# Designing a nanobody against an MJ0042-type zinc finger protein

Our target is an MJ0042-type zinc finger domain-containing protein from Alphaproteobacteria.

Target sequence: MVQTWKTGPGEDHACPHCGAIYAVTIRRLPAKDRDDAPCVECGKELASWNSTSVPSFKLKTRADGRPA

Starting nanobody, numbered sequentially: EVQLQASGGGLVQAGGSLRLSCAASGRTSSNNIMAWFRQAPGKEREFVTAINLNGGRTSYTDSVKGRFTISRDNAKNTVYLEMNSLKPEDTAVYYCATAQIAISVNALRASDFDYWGQGTQVTVSS

Predicted starting complex, target first:
């Protein structure tokens, strides 16, 4: 299982396909969640996980560099 | 800057069906999640269902699974909730909401949603 997002408070995550920037928070679920989330800008995979600690991504900077 | 208009509620007998609509207007192009929540008198607002508008992935709370279906019409900026086999415990005000967030549909919370409709009453009599 490869986790494709950074962990840690205050760190941003960039979409590896279009460069849109997201603020990241971590949520805990009662059971492991195996899933992925598409980028809201380009639709390609932003991140994937298989964990009880799952990321939440709030768009901060659009792919064109403008604020969300 | 987004307005949501929920409609389609009413009074039905147990076992009946309703279709709710949530029409979005204003600046809707960046919202990627539409969801339905419900709130019965004296209870907290609870998650019912959501759809990711980018890929159509859906999530349902366990108590409605197999009975409710969420769908979308992107040309009309509208999502629908088909409610079948309704039970008295489905009685609530149903709210639609929208958000711009990349997250598992299984992890959504009410606080994730930026814009809320006024709600539509669904009453299921026994």
């Amino acid at each position: 299982m490869v986790q494709t997002w950074k962990t840690g408070p205050g760190e941003d995550h960039a979409c590896p396909h279009c460069g849109a920037i997201y603020a990241v928070t971590i949520r805990r679920l009662p059971a492991k969640d195996r899933d992925d989330a598409p980028c809201v800008e380009c639709g390609k995979e932003l991140a994937s996980w298989n964990s009880t600690s799952v990321p939440s991504f709030k768009l901060k900077t659009r792919a064109d560099g403008r604020p969300a | 800057e987004v307005q949501l208009q929920a409609s389609g509620g009413g009074l039905v007998q147990a076992g009946g069906s309703l279709r709710l609509s949530c029409a979005a207007s204003g600046r809707t192009s960046s919202n990627n999640i539409m969801a339905w929540f419900r709130q019965a008198p004296g209870k907290e607002r609870e998650f019912v269902t959501a759809i990711n508008l980018n890929g159509g992935r859906t999530s349902y709370t366990d108590s409605v699974k197999g009975r409710f279906t969420i769908s979308r019409d992107n040309a009309k900026n509208t999502v629908y909730l088909e409610m079948n086999s309704l039970k008295p415990e489905d009685t609530a005000v149903y709210y639609c909401a929208t958000a711009q967030i990349a997250i598992s549909v299984n992890a959504l919370r009410a606080s994730d949603f930026d814009y809320w409709g006024q709600g539509t009453q669904v009453t299921v009599s026994s």

Every structure and binding effect we discuss is computed, and none is measured.

## 1. N52D and R57V

We begin in the binder's CDR2, making N52D and R57V. N52 only grazes target P38, while R57 forms salt bridges with target D35 and D36.

The calculation strongly disfavors this variant and finds no reliable pose. Removing a positive charge and adding a negative one probably suits this acidic patch poorly.

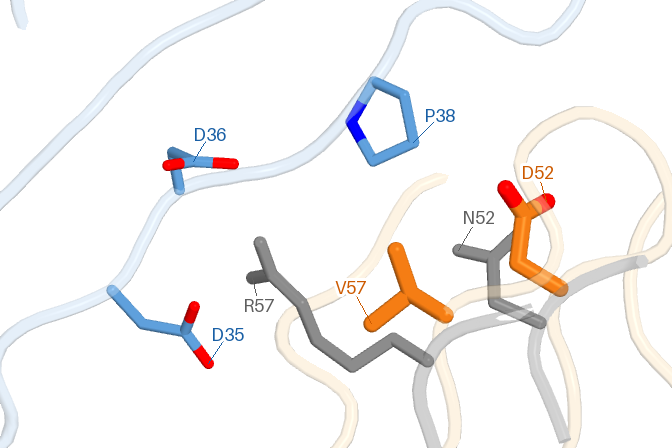
R57V and N52D near target D35, D36 and P38, with old side chains gray, new ones orange and target residues blue. Here and below, any dashes link polar atoms that lie close in one sampled model; some don't hold up in repeat predictions, and the text doesn't count them.

## 2. Q100V

Now take Q100V, in CDR3. The glutamine rests on target L59 and has a backbone hydrogen bond with target K58.

Binding is predicted to weaken, and the pose becomes uncertain. Perhaps the shorter valine cannot reach L59.

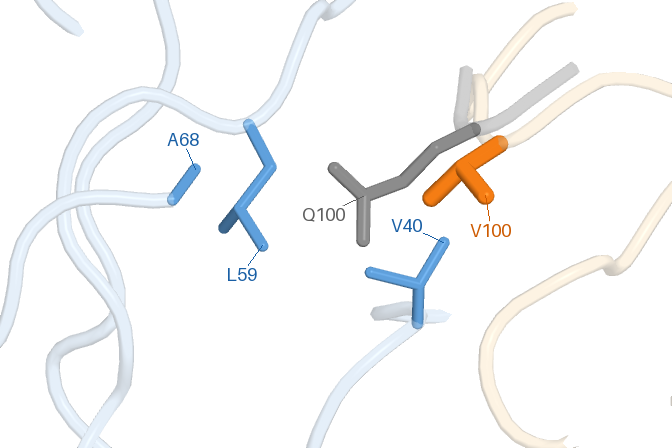
Q100V with target V40, L59 and A68.

## 3. N54R and I101T

Here we pair N54R in CDR2 with I101T in CDR3. N54 brushes target C39 and V40, and I101 brushes target R27, V40, S56 and F57.

We expect a weaker binder. No dependable pose emerges, and such faint starting contacts do not explain why.

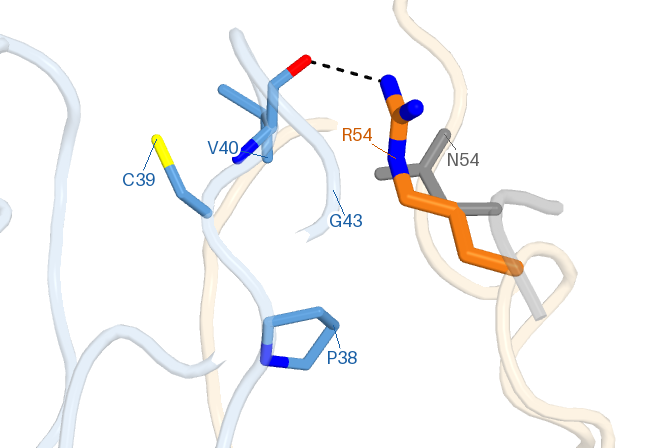
N54R with target P38, C39, V40 and G43.

## 4. N52M and R109S

N52M replaces the asparagine beside target P38. R109S removes a CDR3 arginine that lies against target R27, despite their like charges.

The modelled interface deteriorates, with no settled pose. The arginine's packing may outweigh its repulsion, although the methionine could equally be responsible.

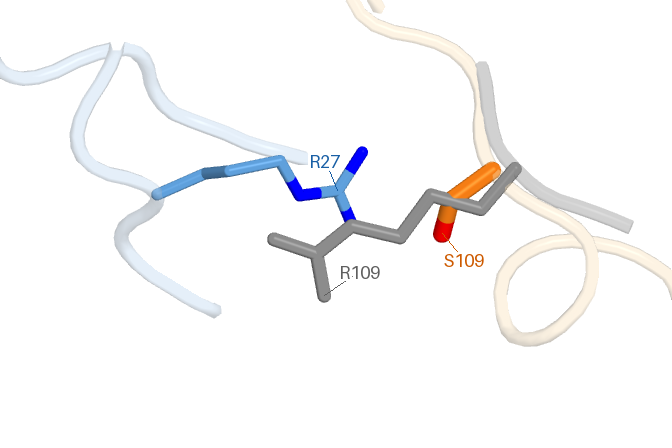
R109S with target R27.

## 5. I101T and A102V

Next, the lightly engaged position 101 takes I101T, alongside A102V. A102 sits against target F57, and their backbones are hydrogen bonded, as in a sheet.

The calculation disfavors the pair and cannot place the binder with confidence. Added polarity at 101 or bulk at 102 might disturb that backbone pairing.

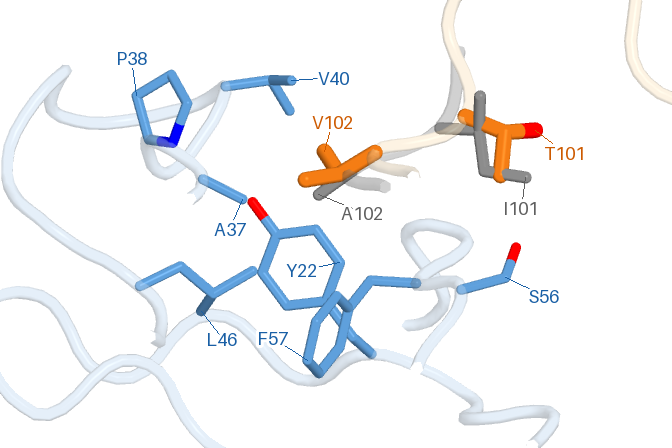
A102V and I101T with target V40, L46, S56, F57 and neighbors.

## 6. N106Y

Further along CDR3, N106 hydrogen bonds to target D33. We try N106Y.

This is predicted to destabilize the complex, and the pose is unresolved. A large ring presumably cannot reproduce the small amide's hydrogen bond.

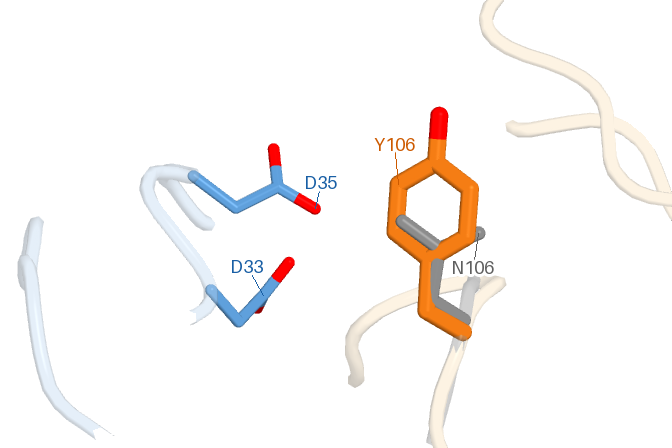
N106Y with target D33 and D35.

## 7. N106L

What about N106L, which puts a hydrocarbon side chain in place of that partner for target D33?

Predicted binding weakens, again without a trustworthy pose. Leucine's side chain cannot hydrogen bond, and this baseline may depend on that link.

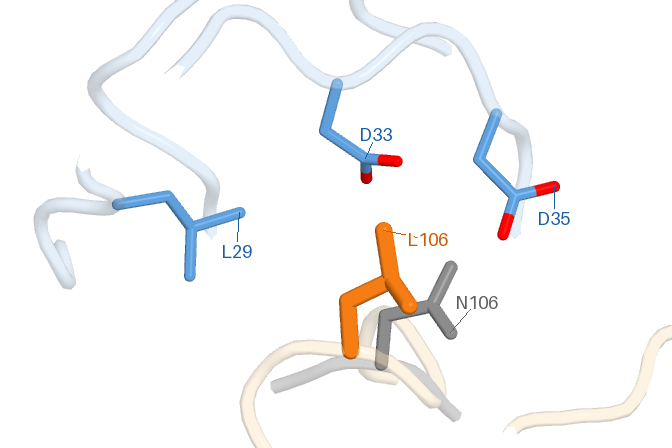
N106L with target L29, D33 and D35.

## 8. N52M and S104E

We combine N52M, at the edge of target P38, with S104E in CDR3. S104 hydrogen bonds to target D33 and nestles against target W49.

This variant is expected to be a much weaker binder, and no clear pose forms. The likely problem is a larger, negative side chain beside D33, though it is not tested alone.

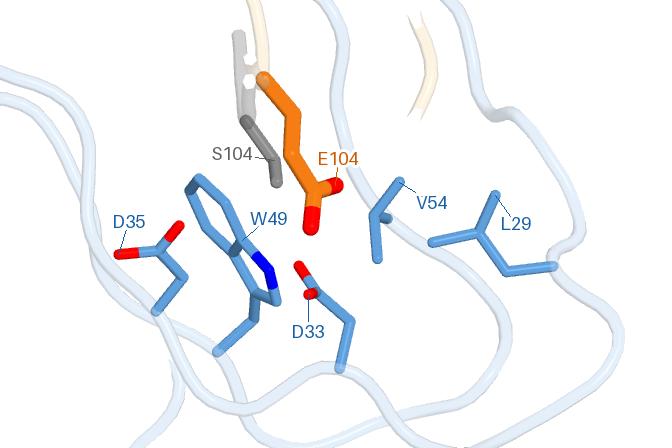
S104E, laid onto the earlier design's pose, with target D33, D35, W49 and neighbors.

## 9. A107G

A107G removes a methyl group from CDR3. The alanine touches target L29 and makes a backbone hydrogen bond with target R27.

The modelled interface deteriorates and the placement is uncertain. Glycine plausibly gives up packing while loosening the loop.

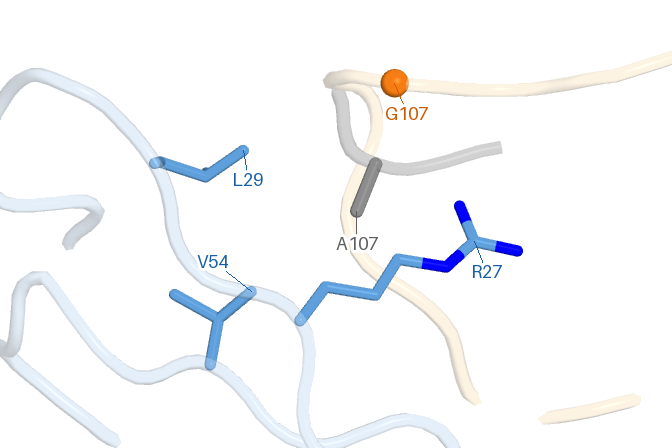
A107G with target R27, L29 and V54.

## 10. N54H and I103V

Still on the starting design, we make N54H and I103V. N54 skims target C39 and V40, while I103 in CDR3 leans on target R27 and S56.

Predicted binding is essentially unchanged, so we keep the baseline. H54 meets target P38, and binder I101 settles on target S56. However, V103 retains only S56, and binder D114 loses its salt bridge to target K58. Gains and losses may simply cancel.

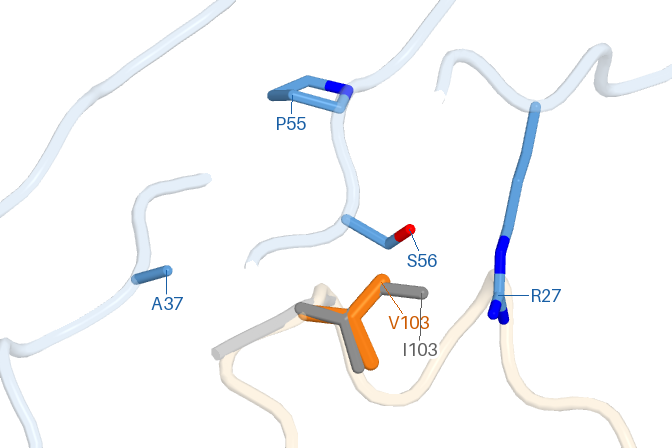
I103V with target R27, A37, P55 and S56.

## 11. N32S

We turn to CDR1 with N32S. The asparagine lies against target V40.

This substitution is predicted to strengthen binding, and it enters the baseline. Curiously, S32 has no lasting contact with the target. Instead, binder S29 and N31 now hydrogen bond to the backbone of V40, and N31 also packs against it. The smaller residue seems to let its neighbors approach.

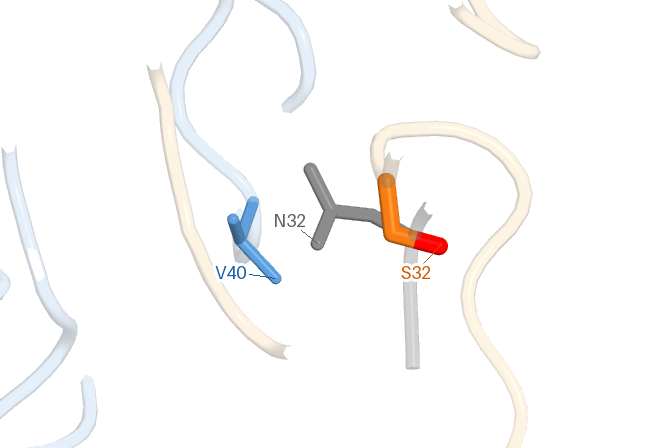
N32S with target V40.

## 12. N52R and N54K

Back in CDR2, we make N52R and N54K. In our new baseline, both asparagines touch target P38, and N54 hydrogen bonds to the backbone of target G43.

The calculation favors this variant, and we carry both substitutions forward. Both new side chains rest on P38, R52 adds a salt bridge to target D35, and binder R57 gains a hydrogen bond to the backbone of target R34. Positive charge facing the acidic patch is a plausible reason, but we cannot divide the credit.

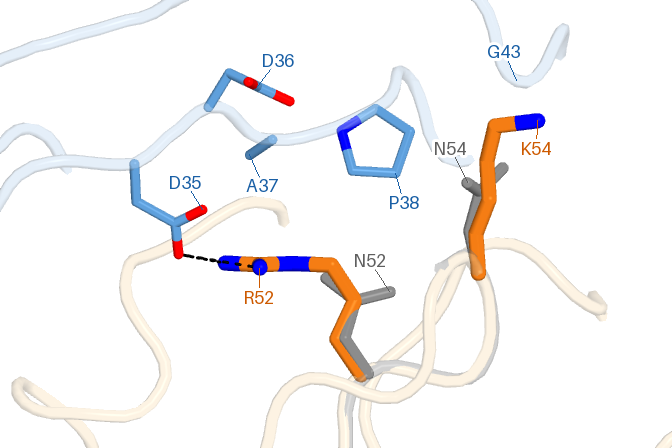
N52R and N54K with target D35, D36, A37, P38 and G43.

## 13. N106L and A110E

Now N106L returns, together with A110E in CDR3. N106 still hydrogen bonds to target D33, and A110 makes no persistent contact.

The modelled interface improves, making this our baseline. L106 packs against target L29 and D33, while E110 also stays out of steady contact. Binder R27, in CDR1, gains a salt bridge to target D64 but approaches the positive target R66. Binder R57 loses its bond to target R34.

Remember that N106L alone was disfavored in variant 7. Perhaps the revised CDR1 and CDR2 make its lost hydrogen bond affordable, or perhaps E110 helps indirectly.

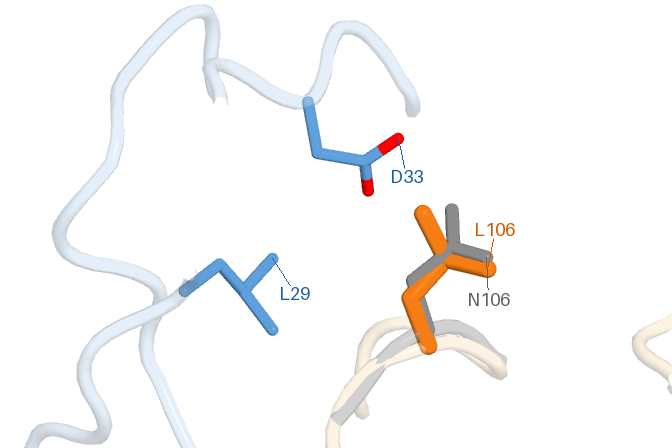
N106L with target L29 and D33.

## 14. N31Y and A102V

Consider N31Y with A102V. Binder N31 hydrogen bonds to the backbone of target V40 and touches V40 and G43, while A102 pairs with target F57.

Binding is predicted to weaken sharply. V102 preserves the pairing and adds contact with target L46, but Y31 disengages, and binder R27 loses its salt bridges to target E41 and D64. That points toward CDR1, without clearing the valine.

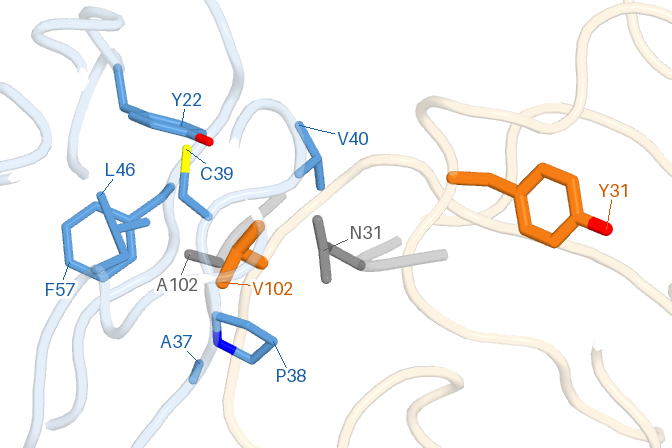
A102V and N31Y with target V40, L46, F57 and neighbors.

## 15. R52G and R109N

R52G and R109N each replace a binder arginine. R52 engages target D35, P38 and the backbone of D36, while R109 lies along target R27.

The calculation strongly disfavors the result. G52 has no stable contact, N109 only grazes its partner, and binder R27 again parts from target E41 and D64. Both long side chains may help seat the binder.

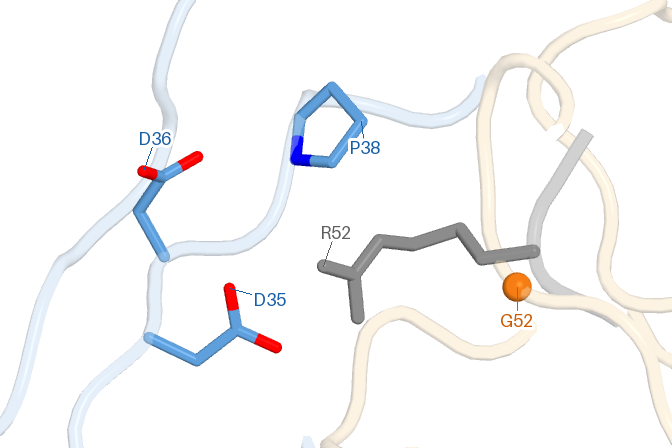
R52G with target D35, D36 and P38.

## 16. K54N and L106Y

K54N restores the original asparagine, and L106Y adds a ring. K54 touches target P38 and bonds to the backbone of G43, while L106 contacts target L29 and D33.

We expect a weaker binder. N54 keeps P38 but not the G43 bond, Y106 keeps the leucine's partners, and binder R27 loses target D64. Either the lost hydrogen bond or the extra bulk could be responsible.

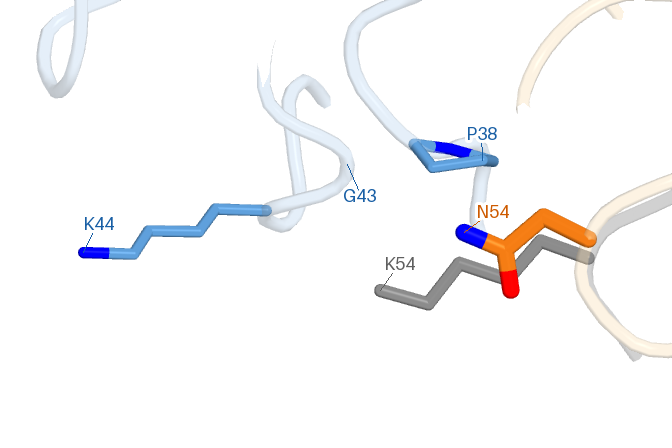
K54N with target P38, G43 and K44.

## 17. N31I

Here N31I stands alone, replacing the CDR1 amide that bonds to the backbone of target V40 and touches G43.

It is predicted to destabilize the complex severely. I31 loses contact, and binder R27's salt bridges to target E41 and D64 disappear. This echoes N31Y and suggests that the asparagine anchors CDR1.

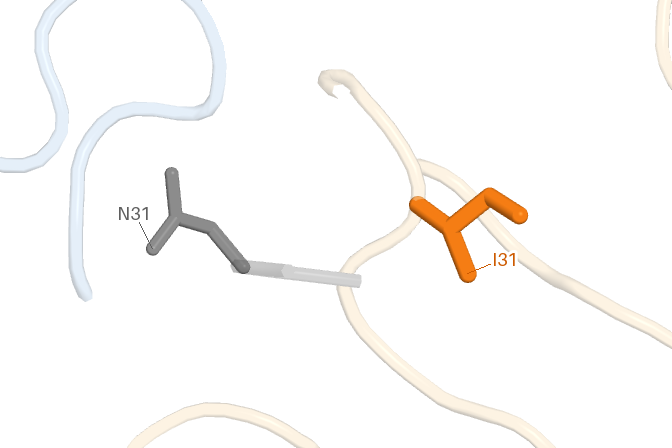
N31I, with the old binder laid onto the new pose and no target residue close enough to be drawn.

## 18. L106I and D112E

L106I and D112E are both conservative CDR3 substitutions. L106 contacts target L29 and D33, while D112 forms a salt bridge with target R27 and a backbone hydrogen bond with target K58.

The modelled interface deteriorates greatly. I106 loses L29, and E112 keeps its salt bridge but not the K58 bond. Binder R27 also lets go of target E41 and D64. Shape and length apparently matter, at one position or both.

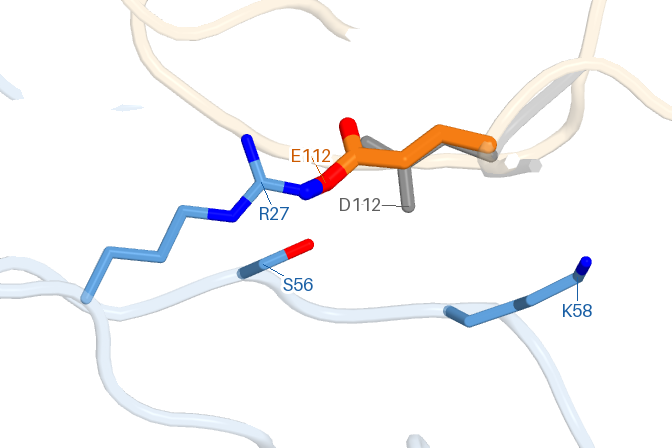
D112E with target R27, S56 and K58.

## What this target wants

The best design is variant 13, carrying N32S, N52R, N54K, N106L and A110E. Its interface is confidently modelled, and it is predicted to bind far more strongly than the starting nanobody.

Final sequence: EVQLQASGGGLVQAGGSLRLSCAASGRTSSNSIMAWFRQAPGKEREFVTAIRLKGGRTSYTDSVKGRFTISRDNAKNTVYLEMNSLKPEDTAVYYCATAQIAISVLALRESDFDYWGQGTQVTVSS

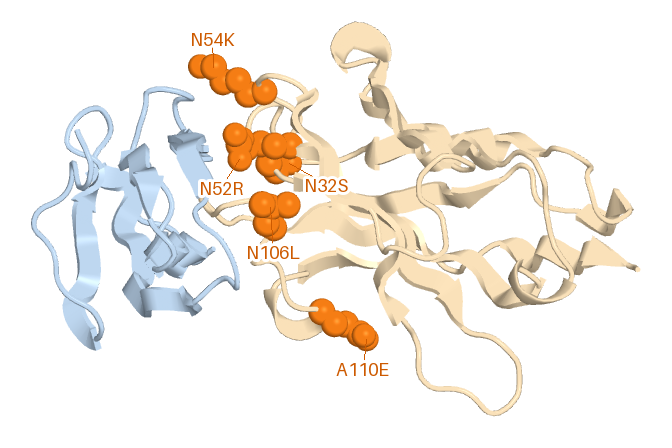
The whole final complex, with the target pale blue, the binder pale orange and side chains that differ from the start as orange spheres.

In CDR1, the predictions favor a small serine at 32, leaving binder S29 and N31 to bond with the backbone of target V40, and binder R27 to reach target E41 and D64. In CDR2, they favor long, positive side chains: R52 and R57 toward target D33 and D35, and K54 against target P38.

In CDR3, the favored design pairs the backbones of Q100 and A102 with target L59 and F57, and keeps a small S104 beside target D33 and W49. I103, A107 and R109 pack around target R27, while acidic D112 and D114 meet target R27 and K58. Leucine at 106 is favored only in the later baseline, alongside E110.

The predictions argue against hydrophobic replacements for binder N31, valine at 100, tyrosine at 106 and glycine at 107. From paired substitutions, and so less certainly, they also warn against acids facing the target's aspartates and against trimming the binder's interface arginines.